The target is a PDZ domain of human syntenin 1, an intracellular adaptor protein.

Target sequence: GAMDPRTITMHKDSTGHVGFIFKNGKITSIVKDSSAARNGLLTEHNICEINGQNVIGLKDSQIADILSTSGTVVTITIMPAF

The binder is an antibody Fv, numbered sequentially along each chain.

Starting design: VH: EVQLQQSGAELVKPGASVKLSCTASGFTIRHYPMHWVKQRPEQGLEWIGRIVARNGETRYDPKFQGKATITADTSSNSAYLQVSSLTSEDTAVYYCARDTWSGLGMAYWGQGTSVTVSS VL: DIQMTQTTSSLSASLGDRVTISCRASQDIDHHVNWYQQKPDGTVKLLIYYTNNLESGVPSRFSGSGSGTDYSLTISNLEQEDVATYFCQQDASDPLTFGGGTKLEIK

Predicted complex (target, then binder):
Amino acid sequence: GAMDPRTITMHKDSTGHVGFIFKNGKITSIVKDSSAARNGLLTEHNICEINGQNVIGLKDSQIADILSTSGTVVTITIMPAF
Amino acid sequence: EVQLQQSGAELVKPGASVKLSCTASGFTIRHYPMHWVKQRPEQGLEWIGRIVARNGETRYDPKFQGKATITADTSSNSAYLQVSSLTSEDTAVYYCARDTWSGLGMAYWGQGTSVTVSS
Amino acid sequence: DIQMTQTTSSLSASLGDRVTISCRASQDIDHHVNWYQQKPDGTVKLLIYYTNNLESGVPSRFSGSGSGTDYSLTISNLEQEDVATYFCQQDASDPLTFGGGTKLEIK
């Protein structure tokens, strides 16, 4: 249902990126032709987990560090933001 | 705090080479592409290229192929730019910069290194 | 290569003014434009990325907009510290390229 968490698995490109922008823990943009776009990552969703690690309540800089230090496979759990 | 500290100014003769350094603190260069950007006196900014230190992969503006060589050393957390066969056209300030985490925009810039080529 | 054109090379305005700096790409870059500020001392800072995303620590009086080939940076309520040269830059395609810059002066 619409309130259920979704889990999206993406792969970093050759520069280490999966192709989305977030602010205040919420996904705000998906980069065209990116792994995020191909795998159906959704805007207006809060990031809950990254590779099984709970990120709720972390600062954006902390979330970015987790994403940047992760391996090639990035799995994100998201929920709609209301 | 993220910082990029660049090596000091260089006065060099035509035909020589110069190797500039850029040392990162507050992050590890292994996880972020590192860029080099050239600015000639009273001119705009020119992208030279980038390196992905994780795998050593480089990409250059074709104008700098054979002129510039970008390397990285993850053990010293540093990126390097070598400019060879120096001419007066190479007189410039050279900046290093790191991507944003998303890869959109160069978020942090070094202070610049001035290179002057004179005979 | 994608060329980025800033037709206004210099611009003079008063404190408190609202200014808009334009940038045109030679082909559709699908929002892949970033804006940088270079202070007179040479310090370079990212202001806006991916058309309209404000970089952390950048005052909210800076904003970006545009689509396709036409993009702009808007600075509202100009302050003395905004004296700088502003560059647009595309990252849709390698090589990355910058506009020629727009030098902003305060009267």

The site spans a target loop (S14, T15, H17, V18), a strand (F20 to K23), the nearby I30, V31 and K32, and a helix (A64, D65, L67, S68, T69) followed by T72. All structures and changes in binding described here are predictions, not measurements. Each mutant is compared with the parent sequence, the best design up to that point.

For heavy-chain H31->N, in CDR-H1, the prediction is that binding holds. Asparagine lies against target S68 and T69 as histidine does, but lacks its hydrogen bond to the S68 backbone, which therefore seems dispensable. The parent sequence is unchanged.

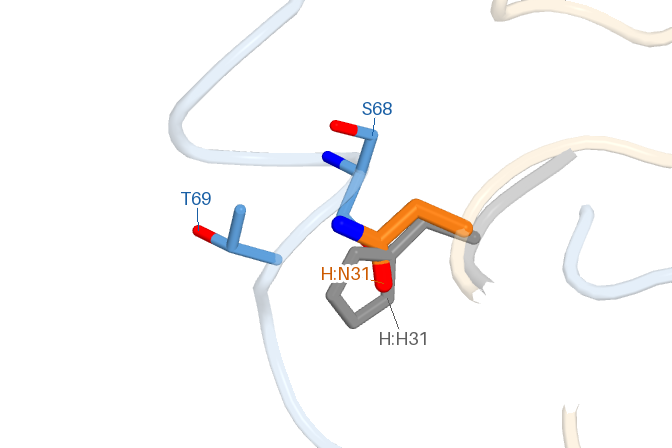
Heavy-chain H31->N beside target S68 and T69, with the old side chain gray, the new one orange and target residues blue. These views use one predicted model apiece and draw its polar contacts as dashes; the text goes by what most predictions agree on, which may be fewer bonds.

The heavy-chain pair V52->I (CDR-H2) and L104->P (CDR-H3) seems to hurt predicted binding severely. In the parent, V52 touches target T15 and L104 touches target I21; the mutant cannot be placed reliably on the target. Proline may distort CDR-H3, though either edit could be responsible. Neither is kept.

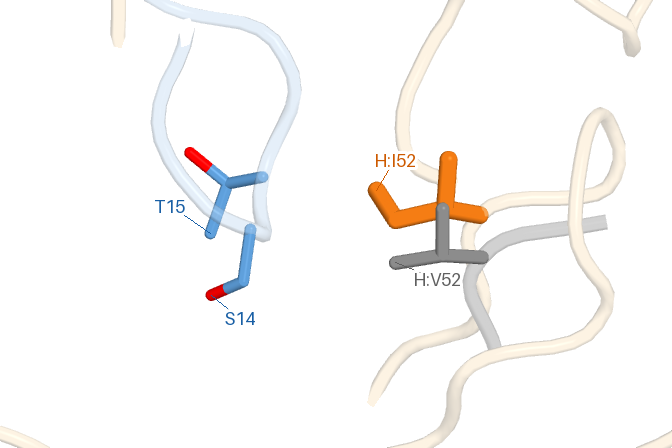
Heavy-chain V52->I with target S14 and T15.

Introduce heavy-chain T28->P and P33->N, both in CDR-H1, and predicted binding improves. Position 28 makes no lasting target contact in either form. P33 rests on target T15 and H17, whereas N33 stays on T15 and hydrogen-bonds to its backbone. Heavy-chain D99 also gains a hydrogen bond to H17, while heavy-chain V52 loosens from T15. Polar partners plausibly suit this loop, but the edits are not tested separately. Both enter the parent sequence.

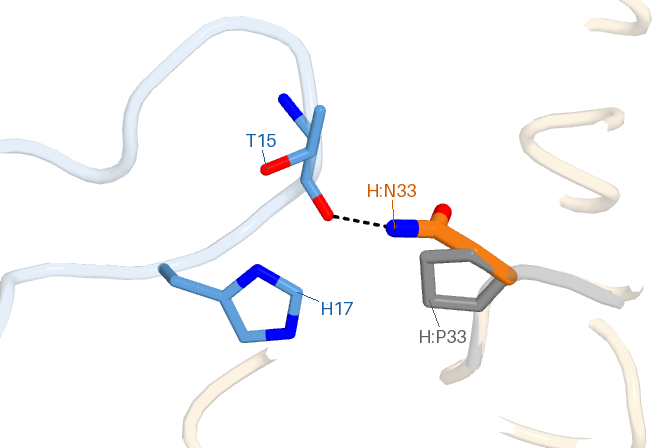
Heavy-chain P33->N with target T15 and H17.

The combination of heavy-chain V52->T and light-chain N53->T, each in its chain's second CDR, hurts modelled binding. T52 sits more firmly on target T15 than valine does, but T53 retains little of asparagine's contact with target I21. Hydrogen bonds from heavy-chain Y32 to target S68 and from heavy-chain D99 to target H17 also disappear. These losses may outweigh the gain, and both edits are dropped.

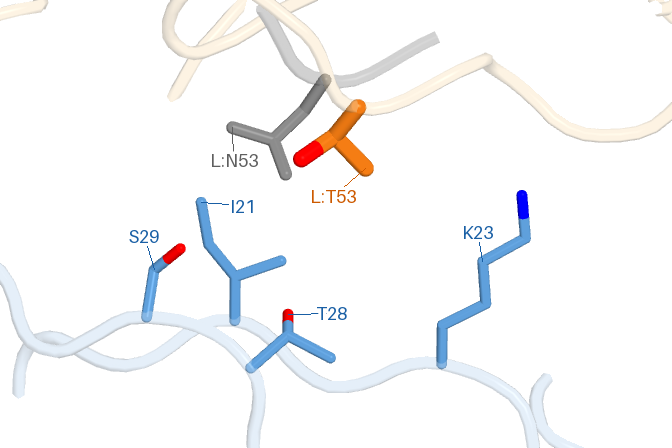
Light-chain N53->T with target I21, K23, T28 and S29.

With heavy-chain G103->S, in CDR-H3, computed binding worsens. The backbone hydrogen bond to target H17 survives, but the surroundings shift. Heavy-chain L104 moves from target I21 to T15, and heavy-chain H31 and D99 lose hydrogen bonds while Y32 and T100 gain them. A side chain here may disturb a loop shape that glycine allows, and glycine stays.

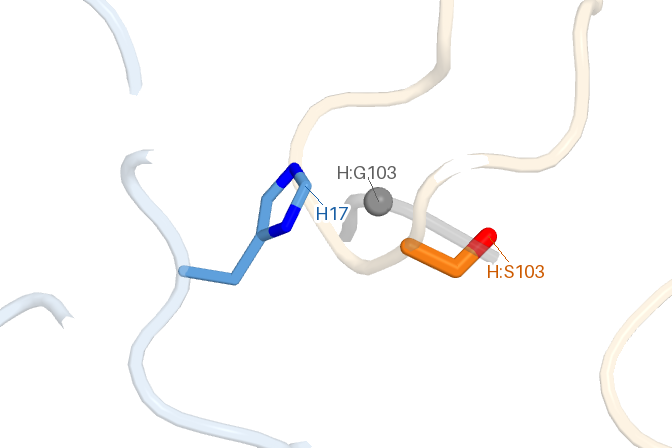
Heavy-chain G103->S with target H17.

The heavy-chain W101->D change, in CDR-H3, seems to hurt predicted binding badly. Tryptophan covers a hydrophobic patch formed by target F20, F22, A64 and L67, and its backbone bonds to H17. With aspartate, no credible complex emerges, probably because a small charged group cannot fill this patch and is costly to bury. W101 is retained.

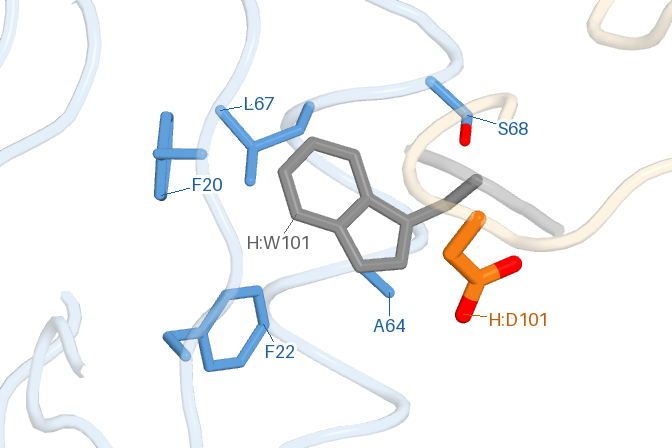
Heavy-chain W101->D, laid onto the earlier design's pose, with target F20, F22, A64, L67 and S68.

Introduce heavy-chain I29->V (CDR-H1) and D99->E (CDR-H3), and the result is an improvement in predicted binding. Position 29 has no stable target contact before or after, and glutamate hydrogen-bonds to target H17 as aspartate does. Heavy-chain Y32 gains a bond to target D65 and heavy-chain V52 returns to T15, while heavy-chain H31, W101 and G103 lose hydrogen bonds involving backbone. The contacts give no clear explanation. Both edits join the parent sequence.

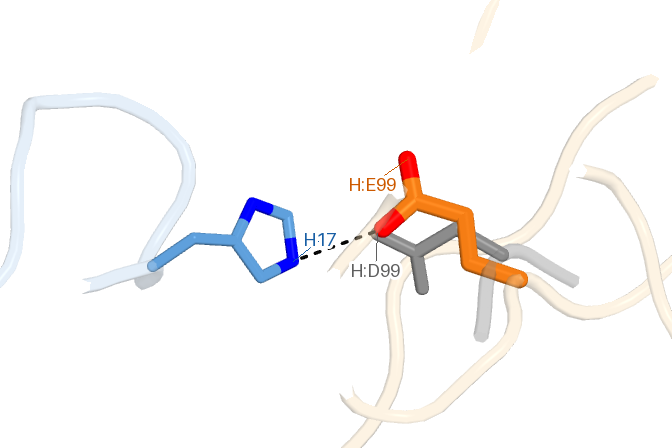
Heavy-chain D99->E with target H17.

The heavy-chain E99->D reversion hurts computed binding. Aspartate still bonds to target H17, the backbone bonds from heavy-chain W101 and G103 to H17 return, and light-chain D30 forms a salt bridge with target K32. Extra polar contacts thus need not mean a better design. Because V29 remains, this mutant isolates a preference for glutamate, whose longer side chain may reach H17 with less strain. E99 stays.

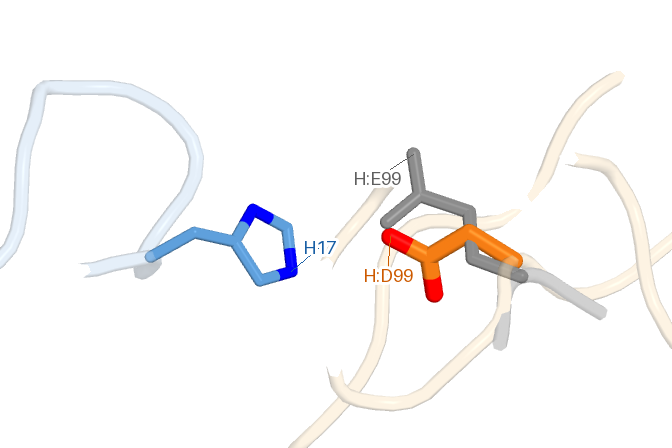
Heavy-chain E99->D with target H17.

When heavy-chain G103->A is paired with light-chain D30->F, in CDR-L1, predicted binding worsens sharply. In the parent, G103 only grazes target H17, and D30 lies against target K32, near the like-charged D33. The mutant has no dependable binding arrangement. Losing glycine's flexibility or placing an aromatic ring among charges could each contribute. Both edits are discarded.

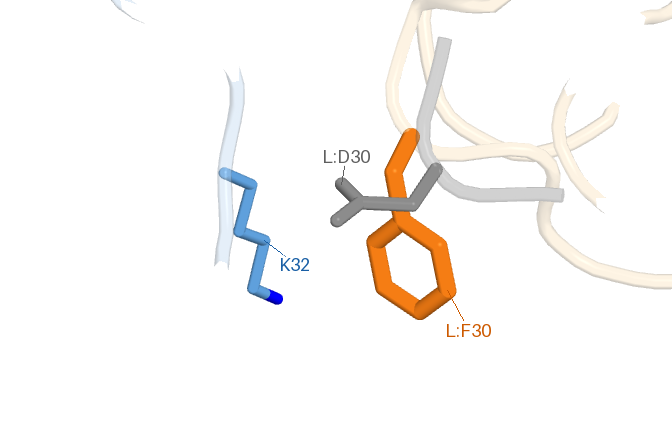
Light-chain D30->F with target K32.

The heavy-chain pair G103->L and L104->T seems to hurt modelled binding. L103 makes a backbone hydrogen bond to target H17 and reaches I21 and V31, but T104 gives up leucine's hold on I21 and merely brushes H17. Moving the leucine along the loop apparently does not compensate, consistent with a preference for glycine at 103. The parent sequence stands.

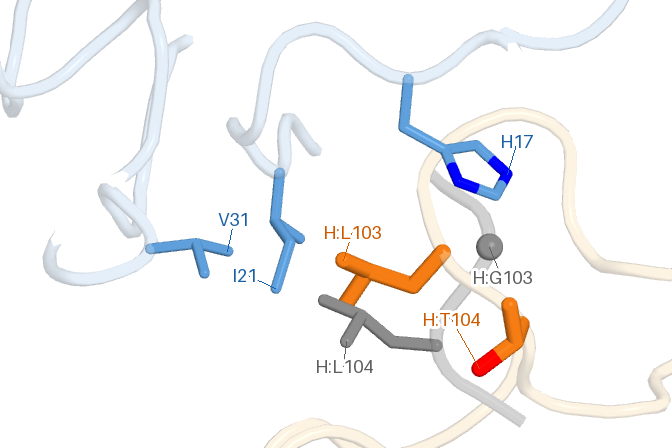
Heavy-chain G103->L and L104->T with target H17, I21 and V31.

Introduce heavy-chain S102->N, in CDR-H3, and predicted binding improves. Serine only skims target H17, F20 and I21, whereas asparagine hydrogen-bonds to the F20 backbone. Its longer amide side chain probably satisfies an exposed polar group on the strand, next to where heavy-chain W101 sits. N102 is carried forward.

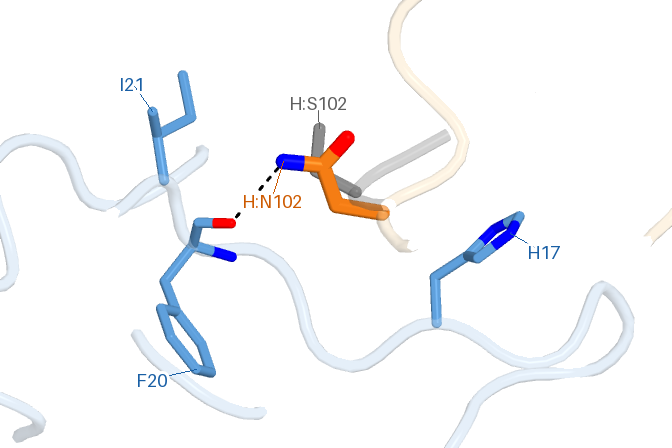
Heavy-chain S102->N with target H17, F20 and I21.

The heavy-chain W101->H change greatly weakens computed binding. Histidine keeps target F22 and A64 but no longer reaches F20 or L67. Heavy-chain N102 loses its bond to F20 and heavy-chain Y32 its packing on target S68, although light-chain Y50 gains a bond to the target K32 backbone. As with aspartate, a smaller, more polar residue appears unable to fill the patch. Tryptophan stays.

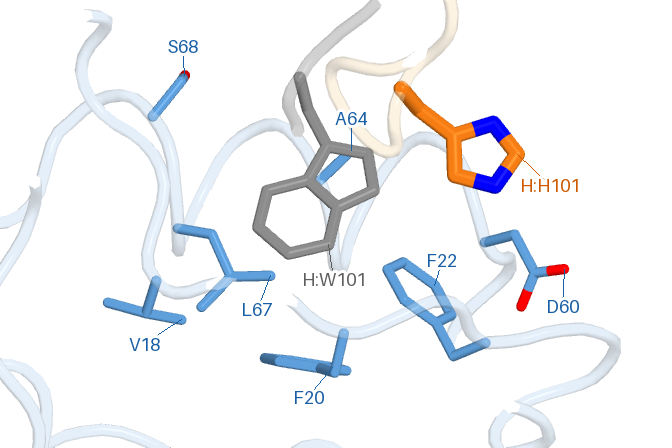
Heavy-chain W101->H with target V18, F20, F22, D60, A64, L67 and S68.

For light-chain P95->V and L96->W, in CDR-L3, predicted binding holds. Neither position engages the target consistently before or after, which may explain the tolerance. A new hydrogen bond from heavy-chain R54 to the target S68 backbone brings no evident benefit, and the edits are not adopted.

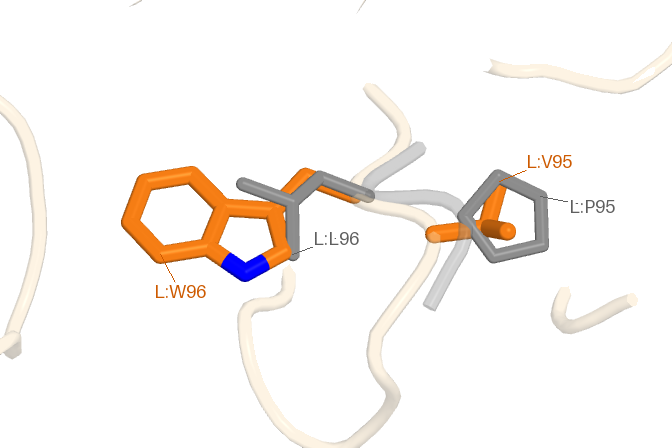
Light-chain P95->V and L96->W, with no target residue close enough to be drawn.

The heavy-chain pair A53->P and E57->D, in CDR-H2, seems to do little to modelled binding. Old and new residues alike lack sustained target contact, so the stiffer backbone and shorter acid probably leave the interface undisturbed. The parent sequence is kept.

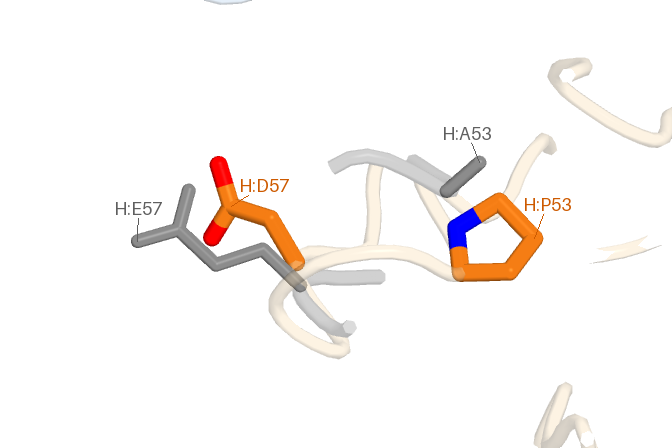
Heavy-chain E57->D and A53->P, with no target residue close enough to be drawn.

Introduce heavy-chain Y32->R (CDR-H1) together with A53->P, and there is no clear shift in predicted binding. Tyrosine hydrogen-bonds to target D65 and leans on S68. Arginine keeps the S68 contact, adds a hydrogen bond there and forms a salt bridge with D65, while position 53 stays uninvolved. The charge pairing may only repay the cost of displacing water. Neither edit is carried forward.

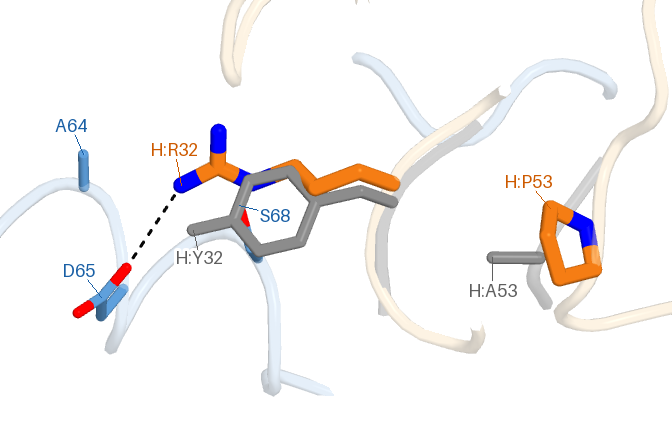
Heavy-chain Y32->R and A53->P with target A64, D65 and S68.

The heavy-chain R54->K change, in CDR-H2, is neutral for computed binding. Arginine has only fleeting contact with target T72, and lysine with D13 and T72. This peripheral position appears to accept either positive residue, and arginine remains.

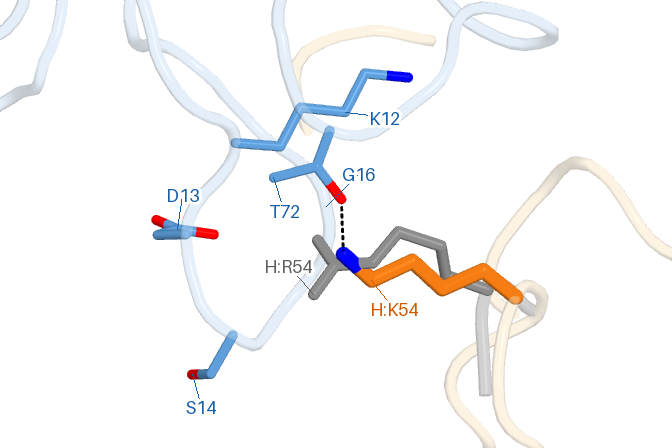
Heavy-chain R54->K with target K12, D13, S14, G16 and T72.

With light-chain Y49->A, a framework edit, predicted binding holds. Tyrosine rests on target I21 and alanine loses that contact, perhaps at little cost because other binder residues also cover I21. The edit is not kept.

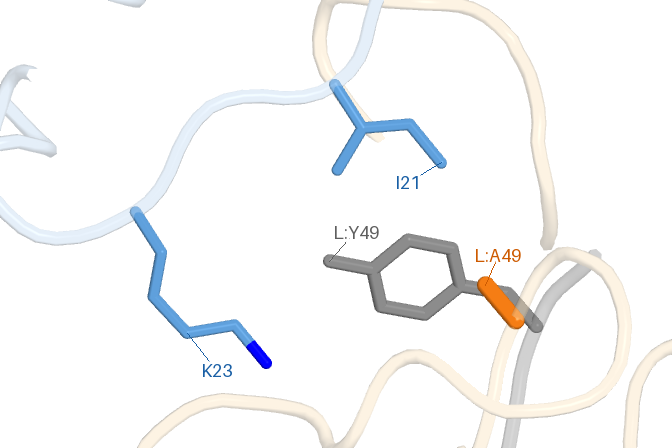
Light-chain Y49->A with target I21 and K23.

The best design overall carries heavy-chain T28->P, I29->V, P33->N, D99->E and S102->N. It is predicted to bind far better than the starting design, with a confidently modelled interface.

Final design: VH: EVQLQQSGAELVKPGASVKLSCTASGFPVRHYNMHWVKQRPEQGLEWIGRIVARNGETRYDPKFQGKATITADTSSNSAYLQVSSLTSEDTAVYYCARETWNGLGMAYWGQGTSVTVSS VL: DIQMTQTTSSLSASLGDRVTISCRASQDIDHHVNWYQQKPDGTVKLLIYYTNNLESGVPSRFSGSGSGTDYSLTISNLEQEDVATYFCQQDASDPLTFGGGTKLEIK

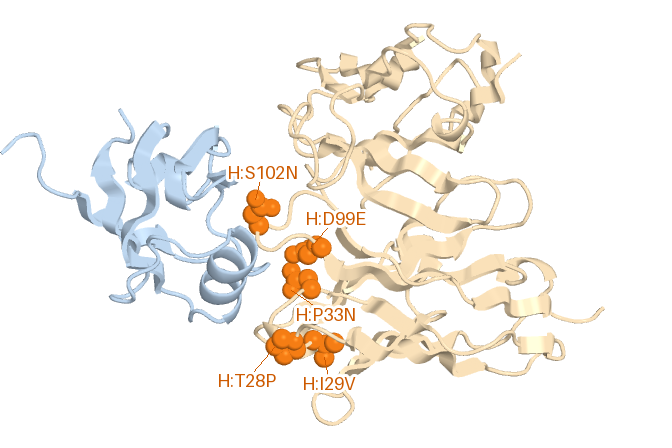
The final complex, with the target pale blue, the binder pale orange and side chains that differ from the start as orange spheres.

Against this target, the predictions favor a large hydrophobic ring, tryptophan at heavy-chain 101, on the patch of target F20, F22, A64 and L67. Around it they favor well-placed polar side chains: heavy-chain N102 for the target F20 backbone and heavy-chain E99, rather than aspartate, for target H17. Heavy-chain N33 bonds to the target T15 backbone, although its benefit is not separated from that of P28.

Target I21 is covered by heavy-chain L104 and light-chain Y50, N53 and Y49, of which Y49 appears dispensable. The light-chain L54 backbone bonds to target K23, and light-chain D30 meets target K32. Along the target helix, heavy-chain 31 tolerates histidine or asparagine, and heavy-chain 32 tyrosine or arginine.

The predictions argue against smaller polar or charged residues at heavy-chain 101 and against replacing heavy-chain G103. They suggest caution at heavy-chain V52 and L104 and light-chain D30 and N53, which are altered only in paired edits that fare worse. An added hydrogen bond or salt bridge does not by itself ensure better predicted binding.